Student: How does an antibody grip a surface crowded with arginines, where acidic side chains and an exposed tyrosine also need partners? The target is a bacterial XRE family transcriptional regulator.

Target sequence: MHLQSGETLRALMKQRGFSMARMGRYAGVSQSFIHRLCTGEKRSCKPRTAEHIAEALDVPVSLLFVLKESPTRGRNVHGSSTRKGSAA

Starting antibody Fv: VH: QVQLQQPGAELVMPGASVKLSCKASGYTFHRPEIHWVKQRPGEGLEWIGEIFIRRNFTNDNQKFKGKATLTVDKSSSTAYMQLSSLTSEDSAVYYCARDKGRFYVARNFNYWGQGTSVTVSS VL: DIQMTQSPSSLSASLGGKVTITCKASQDLRDSLAWYQHKPGKGPRLLIHYKGKTQPGIPSRFSGSGSGRDYSFSISNLEPVDIATYYCLQNEDNDTFGAGTKLELK

A model of the two together, with the target as the first chain:
């Protein structure tokens, strides 16, 4: 999953009382990994990591993260009966 | 309203273990983290650790590694701390405290238990 | 680990007076410092939290200020009920209490 804003993550962490070390423990990653997310040096993480970060901050995952790449509605999404009307 | 109930006292023998309870009421137990704090007679406050109730694991002060084990029972809204291999150094008042939660800026302990006085007999 | 140095260790002051207590951290706390009052036989009481904000229900004669590594806590118009031990707590990385300041009346 792809982090939308390191600044937003850092601001929410501060508001909710999560240091980078404490968030790392909660999400099962290193403090330095959390630091890189906050600074923008790293913008991607595993979906499970994104879920734990959002859980800690009491926000929906979609507030902070999007899928690794913006999926296109015409992409080979299934390899069989592809429906084209999935545009939201 | 928000209450953290602790037993007043525990008398224990050296080398034994004791399990201290902290019963929470007046809020949704598994949202705010529960913390434990030690105070020896005539000394200051010392943070022991916290339990992430939703993740069911702990963030501990390394000083208490092997001494204190933090657990929860969600069904009874009770946090526990087990102290093992008790010595006279473990004689202290032990507090449980609630982290403020999502509506407050930065972590702080806005609700405390009244403390349990643990005495390790000689 | 963040170290906290709280000064002074004890204070003696007169009713109606003002006292100031300081805490210095080994690194930048990013305003994540709280002040607690502790009286014997009771749990500690939160007075001041993040960015020196006063907890609801705390009298305005209690105040906190500071930033970075250096923080101050003051009590003005001292009353007998203010006799207690006062602690700072950093919560930027885990939690560390200062050693405490015992306040007594002259």
């Amino acid at each position: 999953m792809h982090l939308q804003s390191g600044e937003t993550l850092r601001a929410l962490m501060k508001q909710r009382g999560f240091s980078m070390a404490r968030m790392g423990r909660y999400a099962g990653v290193s403090q330095s990994f959390i630091h890189r997310l906050c600074t923008g040096e790293k913008r991607s993480c595993k979906p499970r990591t994104a879920e734990h970060i959002a859980e800690a901050l009491d926000v929906p995952v979609s507030l902070l993260f999007v899928l690794k790449e913006s999926p296109t509605r015409g992409r080979n999404v299934h390899g069989s009966s592809t429906r084209k009307g999935s545009a939201a | 309203q928000v209450q953290l109930q602790q037993p007043g006292a525990e008398l224990v023998m050296p080398g034994a273990s004791v399990k201290l309870s902290c019963k929470a009421s007046g809020y949704t137990f598994h949202r705010p983290e529960i913390h434990w704090v030690k105070q020896r007679p005539g000394e200051g406050l010392e943070w022991i650790g916290e339990i992430f109730i939703r993740r069911n694991f702990t963030n501990d002060n390394q000083k208490f590694k092997g001494k204190a084990t933090l657990t929860v029972d969600k069904s009874s809204s009770t946090a526990y701390m087990q102290l093992s291999s008790l010595t006279s150094e473990d004689s202290a008042v032990y507090y449980c405290a609630r982290d403020k939660g999502r509506f407050y800026v930065a972590r702080n302990f806005n609700y405390w238990g009244q403390g349990t006085s643990v005495t390790v007999s000689s | 680990d963040i170290q906290m140095t709280q000064s002074p260790s004890s204070l003696s002051a007169s009713l109606g007076g003002k006292v100031t207590i300081t805490c210095k951290a080994s690194q930048d706390l990013r305003d994540s410092l709280a002040w607690y009052q502790h009286k014997p036989g009771k749990g500690p009481r939160l007075l001041i939290h993040y960015k020196g904000k006063t907890q609801p229900g705390i009298p305005s004669r209690f105040s906190g200020s500071g930033s970075g590594r250096d923080y101050s806590f003051s009590i003005s118009n001292l009353e007998p009920v203010d006799i207690a031990t006062y602690y700072c707590l950093q919560n930027e990385d885990n939690d560390t209490f200062g050693a405490g300041t015992k306040l007594e009346l002259k």

Tutor: It has to satisfy the charges while covering the nonpolar parts of those side chains. Initially, heavy E33, E50 and D99 form salt bridges with target R22, heavy F52 and F57 lie against target Y26, and heavy R31 and R54 pair with target D58. Numbering runs sequentially along each chain, rather than by an antibody scheme. All structures and binding effects here are model predictions, untested by any assay.

Student: What happens with heavy H35R? The histidine only grazes target R22.

Tutor: The candidate is less likely to bind, by the model. No reliable pose emerges. A longer, positive side chain may crowd or repel R22.

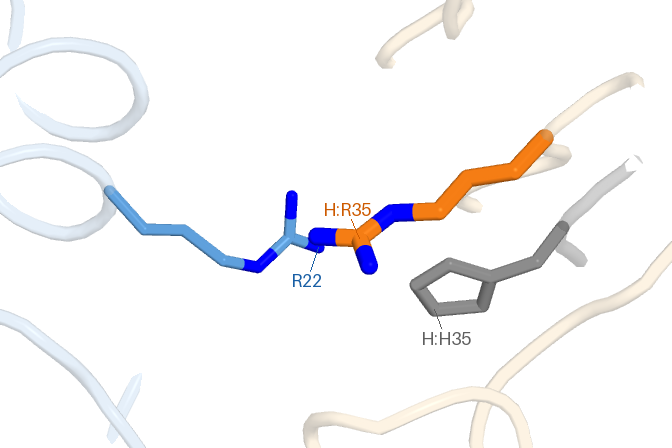
Heavy H35R near target R22, with the old side chain gray, the new one orange and target residues blue, as in all close-ups. In every panel, a dashed line is a polar contact in that particular model; only those that persist from model to model count as bonds in the text.

Student: And heavy F52Y with heavy A106S? F52 rests on target Y26, and A106 makes a backbone hydrogen bond with target Q15.

Tutor: The modelled interface deteriorates. Y52 touches target F18 and Y26, but S106 has no lasting contact. Light D95 pairs with target R22 as heavy E33 lets go, and heavy R55 loses its hydrogen bond to target H52. Either edit could be responsible.

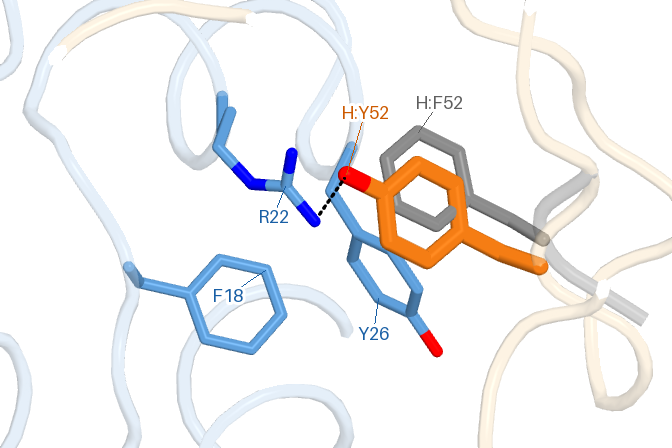
Heavy F52Y with target F18, R22 and Y26.

Student: What about heavy R54G? That arginine lies against target E55, hydrogen-bonds to its backbone and pairs with target D58.

Tutor: It is predicted to bind more weakly. Glycine holds nothing, and the pose shifts. Heavy R31 reaches the backbone of target E55 and A56, and heavy F52 meets target F18, but these apparently cannot replace a long, positive side chain at this acidic patch.

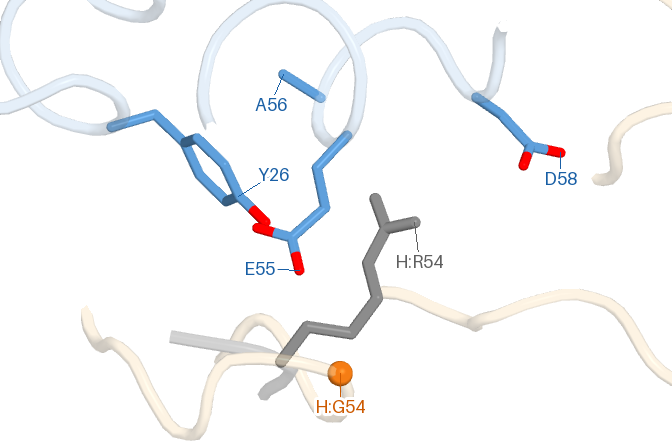
Heavy R54G with target Y26, E55, A56 and D58.

Student: Suppose heavy H35W comes with heavy F52H, changing the residues beside target R22 and Y26, respectively?

Tutor: That candidate underperforms in silico, and its placement is uncertain. Both replacements at heavy 35 are larger than histidine, so space may be tight, though the more polar ring at heavy 52 could also be the cause.

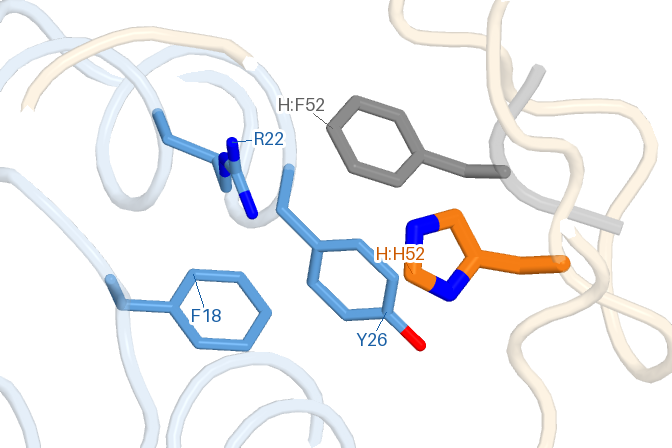
Heavy F52H with target F18, R22 and Y26.

Student: How does light N94L fare? The asparagine hydrogen-bonds to target R25.

Tutor: It is predicted to bind more tightly and becomes the incumbent. Leucine packs against R25, probably using the hydrocarbon stretch of the arginine. The pose also moves: heavy F52 meets target F18, heavy R31 lies against target D58 and near the like-charged R16, and heavy R55 loses its hydrogen bond to target H52. The benefit may therefore be partly indirect.

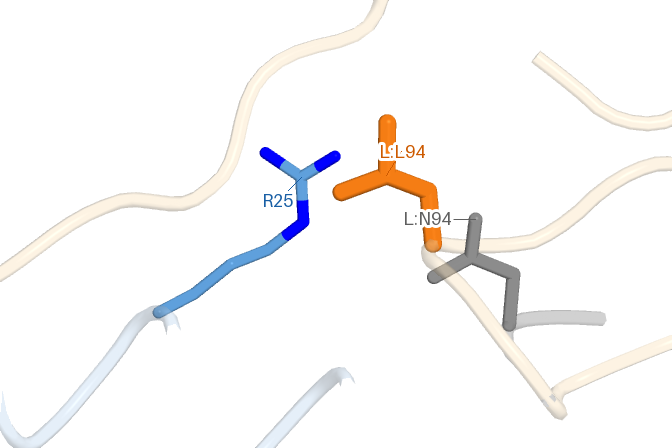
Light N94L beside target R25.

Student: From there, what of heavy R31M with heavy R55S? R31 sits by target R16 and D58. R55 hydrogen-bonds to the backbone of target Y26 and lies against Y26, H52 and E55.

Tutor: The candidate is much less likely to bind, by the model, and has no dependable pose. Serine is presumably too short to cover what R55 does, but both edits remove positive charge near acidic target residues, so their effects cannot be separated.

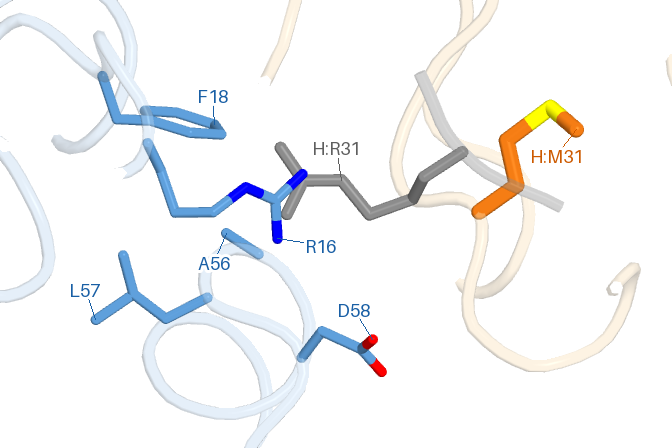
Heavy R31M with target R16, F18, A56, L57 and D58.

Student: What if heavy F52Y is paired with light R30Y? F52 now touches target F18, R22 and Y26, while R30 skims target M20 and Q31.

Tutor: The modelled interface deteriorates. Light Y30 rests on M20, light E92 hydrogen-bonds to Q31, and the backbones of light N91 and L94 bond to R22. However, heavy Y52 leaves R22, and heavy E33 loses its salt bridge there. The added hydroxyl may fit poorly, though neither candidate carrying it tests it alone.

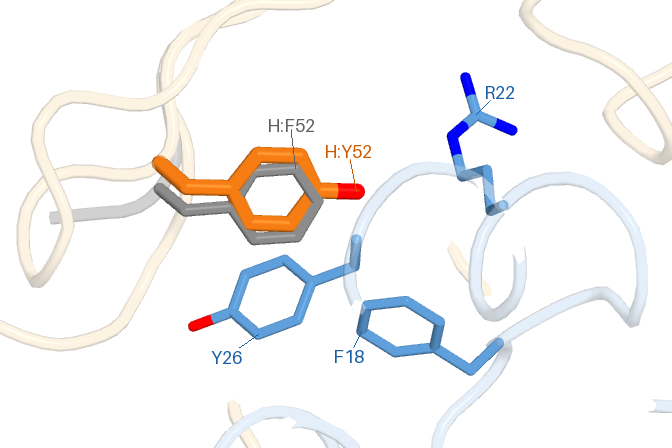
Heavy F52Y beside target F18, R22 and Y26.

Student: And heavy R55Y with heavy F103Y? R55 spans target Y26, H52 and E55, and F103 lies on target Q15 and G17.

Tutor: Predicted binding is far weaker, with no trustworthy pose. Tyrosine offers bulk but lacks arginine's charge and flexibility. Losing R55 is common to this candidate and the one with serine, which casts suspicion on it, although each has a second edit.

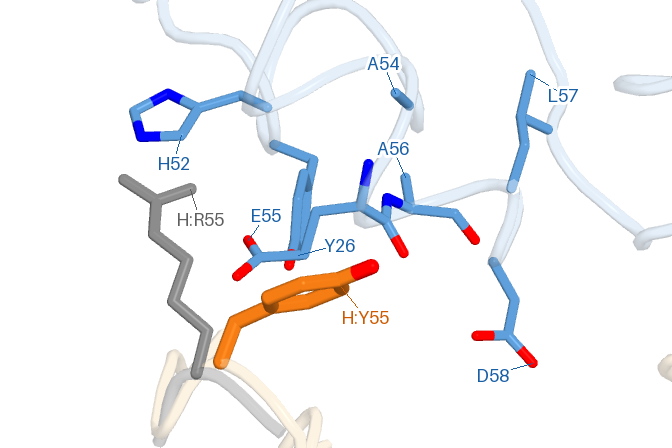
Heavy R55Y, with the variant laid onto the earlier design's pose, among target Y26, H52, A54, E55, A56, L57 and D58.

Student: What does light D93E do? The aspartate touches target A21 and forms a salt bridge with target R25.

Tutor: It underperforms badly in silico, and the model cannot place it with confidence. The charge is unchanged, so the extra methylene probably puts the carboxylate out of position or disturbs the loop.

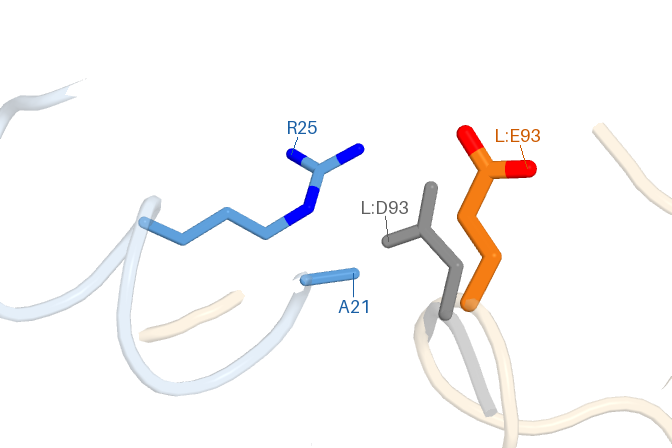
Light D93E, with the variant laid onto the earlier design's pose, near target A21 and R25.

Student: How about light E92D with light L94I? The backbone of E92 hydrogen-bonds to target S19, and L94 covers target R25.

Tutor: The modelled interface deteriorates sharply. D92 keeps the backbone bond, but I94 only brushes R25. Heavy F57 comes off target Y26, although heavy R55 regains its bond to target H52. Isoleucine branches closer to the backbone and may reach R25 poorly, but the aspartate could contribute too.

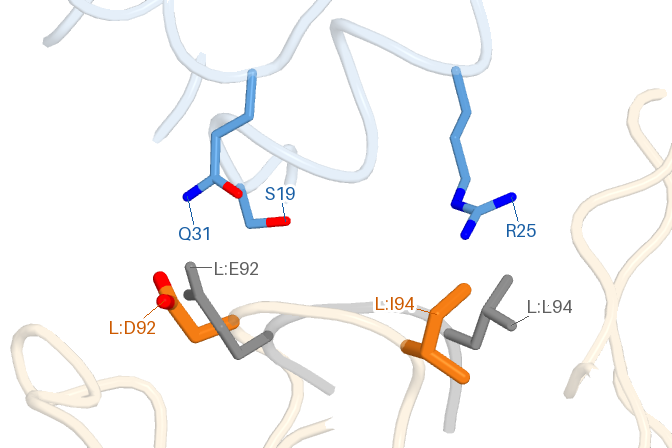
Light E92D and L94I with target S19, R25 and Q31.

Student: And heavy F103L, replacing the ring that lies on target Q15 and G17?

Tutor: Predicted binding is essentially unchanged, so the incumbent stays. Leucine makes no persistent contact, while heavy R54 settles against target E55. The ring seems to add little in this design.

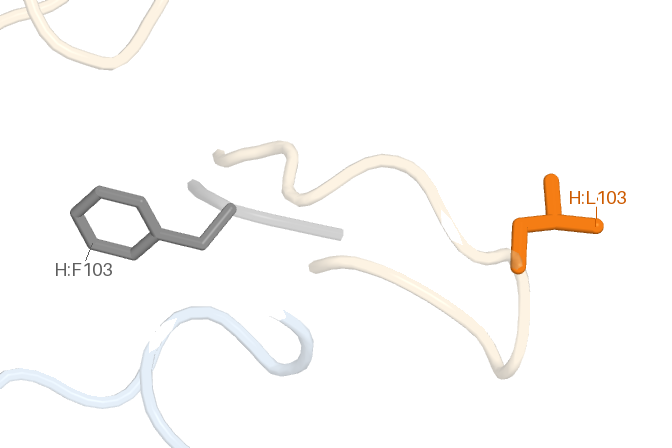
Heavy F103L, with the old binder laid onto the new pose and no target residue close enough to draw.

Student: What about heavy F52T, at the ring touching target F18, R22 and Y26?

Tutor: It is predicted to bind much more weakly. Threonine retains only Y26, and heavy E33 parts from R22. Heavy R31 and R54 gain contacts around target E55 and A56, evidently without compensating. This single edit suggests that the position needs a broad nonpolar face.

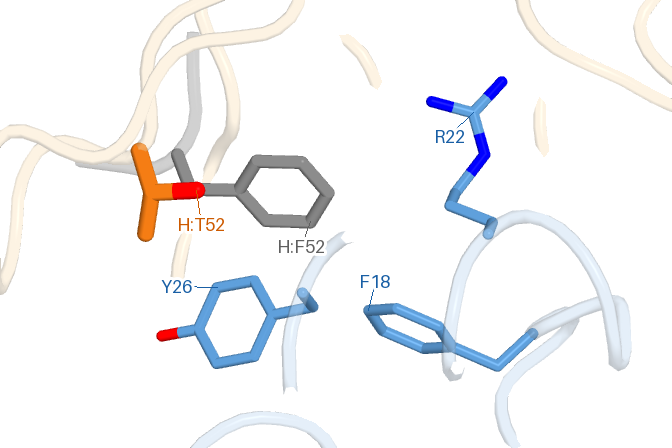
Heavy F52T with target F18, R22 and Y26.

Student: What comes of heavy D99M with light S32Y? Neither old residue has a stable target contact in the incumbent.

Tutor: The modelled interface improves, and both edits carry forward. M99 stays out of contact, while Y32 spreads over target G17, F18 and S19. As the pose shifts, heavy K100 meets G17 and approaches the like-charged target R22, heavy E33 and F52 leave R22, and heavy R31 moves away from target R16. A ring covering that loop is a plausible explanation, but M99 could help indirectly. The E33 salt bridge appears dispensable here.

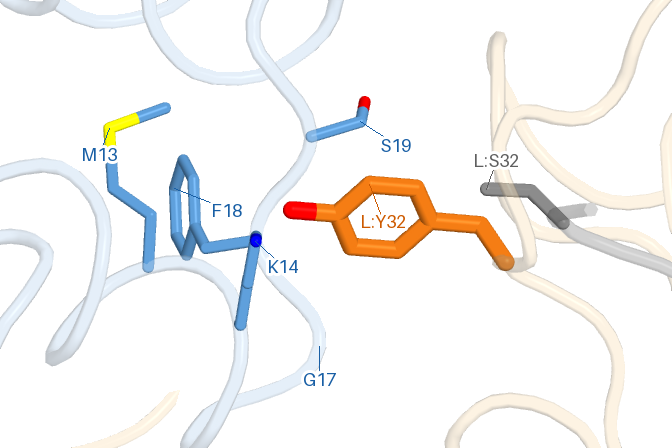
Light S32Y with target M13, K14, G17, F18 and S19.

Student: On that incumbent, how does heavy G101L do? The glycine scarcely reaches target Q15 and R16.

Tutor: It underperforms in silico. The backbone of L101 hydrogen-bonds to R16, heavy F103 touches target L12, and light Y32 bonds to target R10, but heavy K100 leaves target G17. Perhaps the loop needs glycine's small size or flexibility.

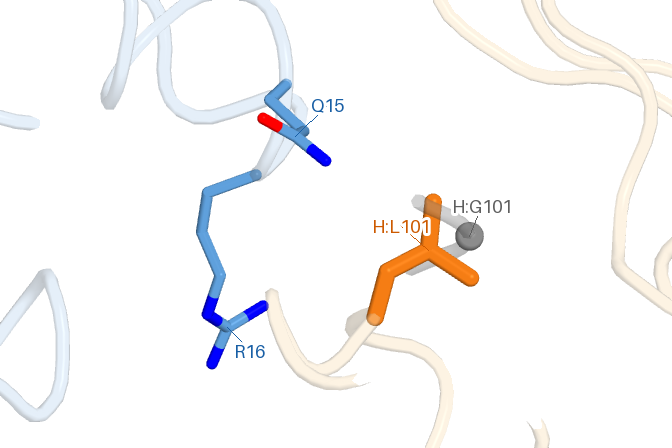
Heavy G101L near target Q15 and R16.

Student: And light R30D, where the arginine makes only glancing contact with target Q31?

Tutor: The candidate is far less likely to bind, by the model. D30 forms a salt bridge with target R10, light Y32 also bonds to R10, and heavy F103 meets target R16, while heavy K100 again leaves target G17. The heavy G101L candidate shows a similar rearrangement, which may be unfavorable, but the contacts do not explain so large a drop.

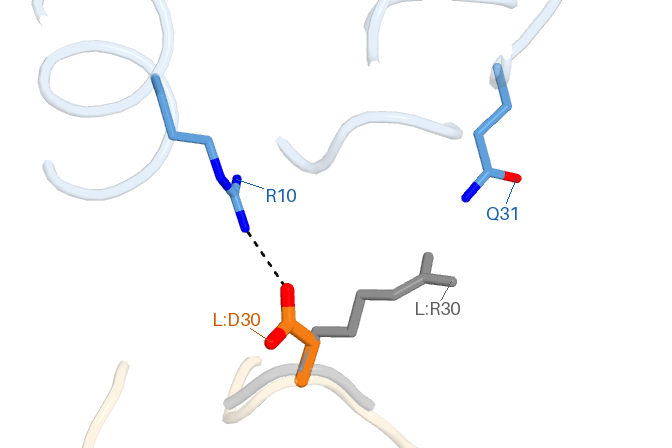
Light R30D with target R10 and Q31.

Student: What happens with heavy R107T and light E92N? R107 has no consistent target contact, and E92 bonds to target S19 through its backbone.

Tutor: This candidate outperforms the incumbent in silico and replaces it. T107 remains out of contact and N92 keeps the same backbone bond, so the contacts explain neither the gain nor which edit supplies it.

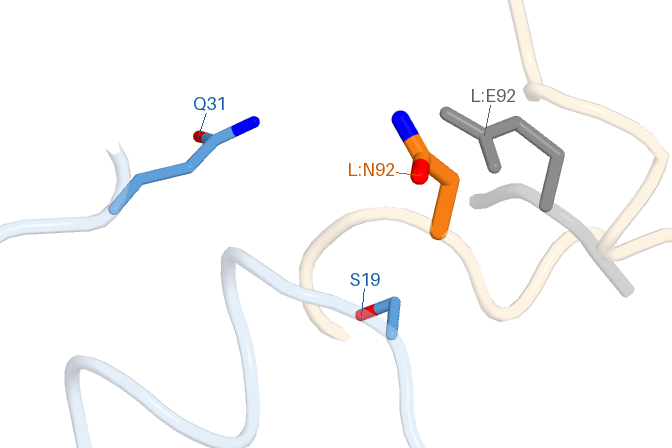
Light E92N with target S19 and Q31.

Student: Which design comes out best overall?

Tutor: That last one, carrying heavy D99M and R107T and light S32Y, E92N and N94L. It is predicted to bind far more tightly than the start, with moderate confidence in the modelled interface.

Final sequence: VH: QVQLQQPGAELVMPGASVKLSCKASGYTFHRPEIHWVKQRPGEGLEWIGEIFIRRNFTNDNQKFKGKATLTVDKSSSTAYMQLSSLTSEDSAVYYCARMKGRFYVATNFNYWGQGTSVTVSS VL: DIQMTQSPSSLSASLGGKVTITCKASQDLRDYLAWYQHKPGKGPRLLIHYKGKTQPGIPSRFSGSGSGRDYSFSISNLEPVDIATYYCLQNNDLDTFGAGTKLELK

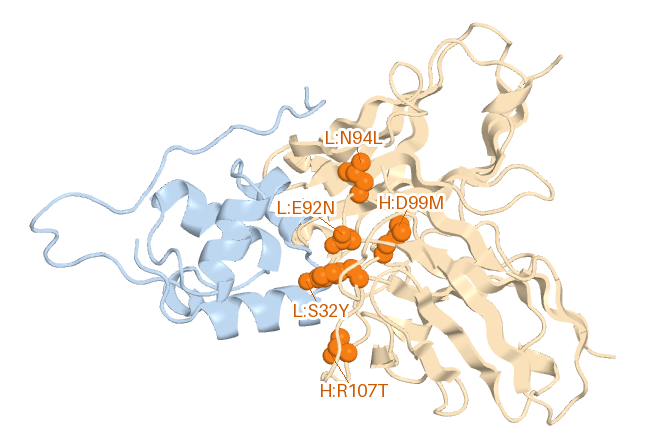
The whole final complex, with the target pale blue, the binder pale orange and side chains that differ from the start as orange spheres.

Student: So what does this target want from a binder?

Tutor: The predictions favor acidic partners for its arginines, with nonpolar packing alongside. Target R22 pairs with heavy E50 and light D95, while target R25 takes a short aspartate at light 93 and leucine at light 94. Around target Y26, they favor phenylalanine at heavy 52, with heavy F57 beside it. Arginines at heavy 31, 54 and 55 suit the stretch from target H52 to D58, with the clearest evidence for heavy R54. Tyrosine at light 32 covers the target's G17 to S19 loop, though its benefit is seen only alongside heavy D99M.

The predictions discourage larger residues at heavy 35 and 101, small ones at heavy 52 and 54, glutamate at light 93 and aspartate at light 30. On this surface, fit appears to matter as much as charge, and an added salt bridge does not guarantee tighter predicted binding.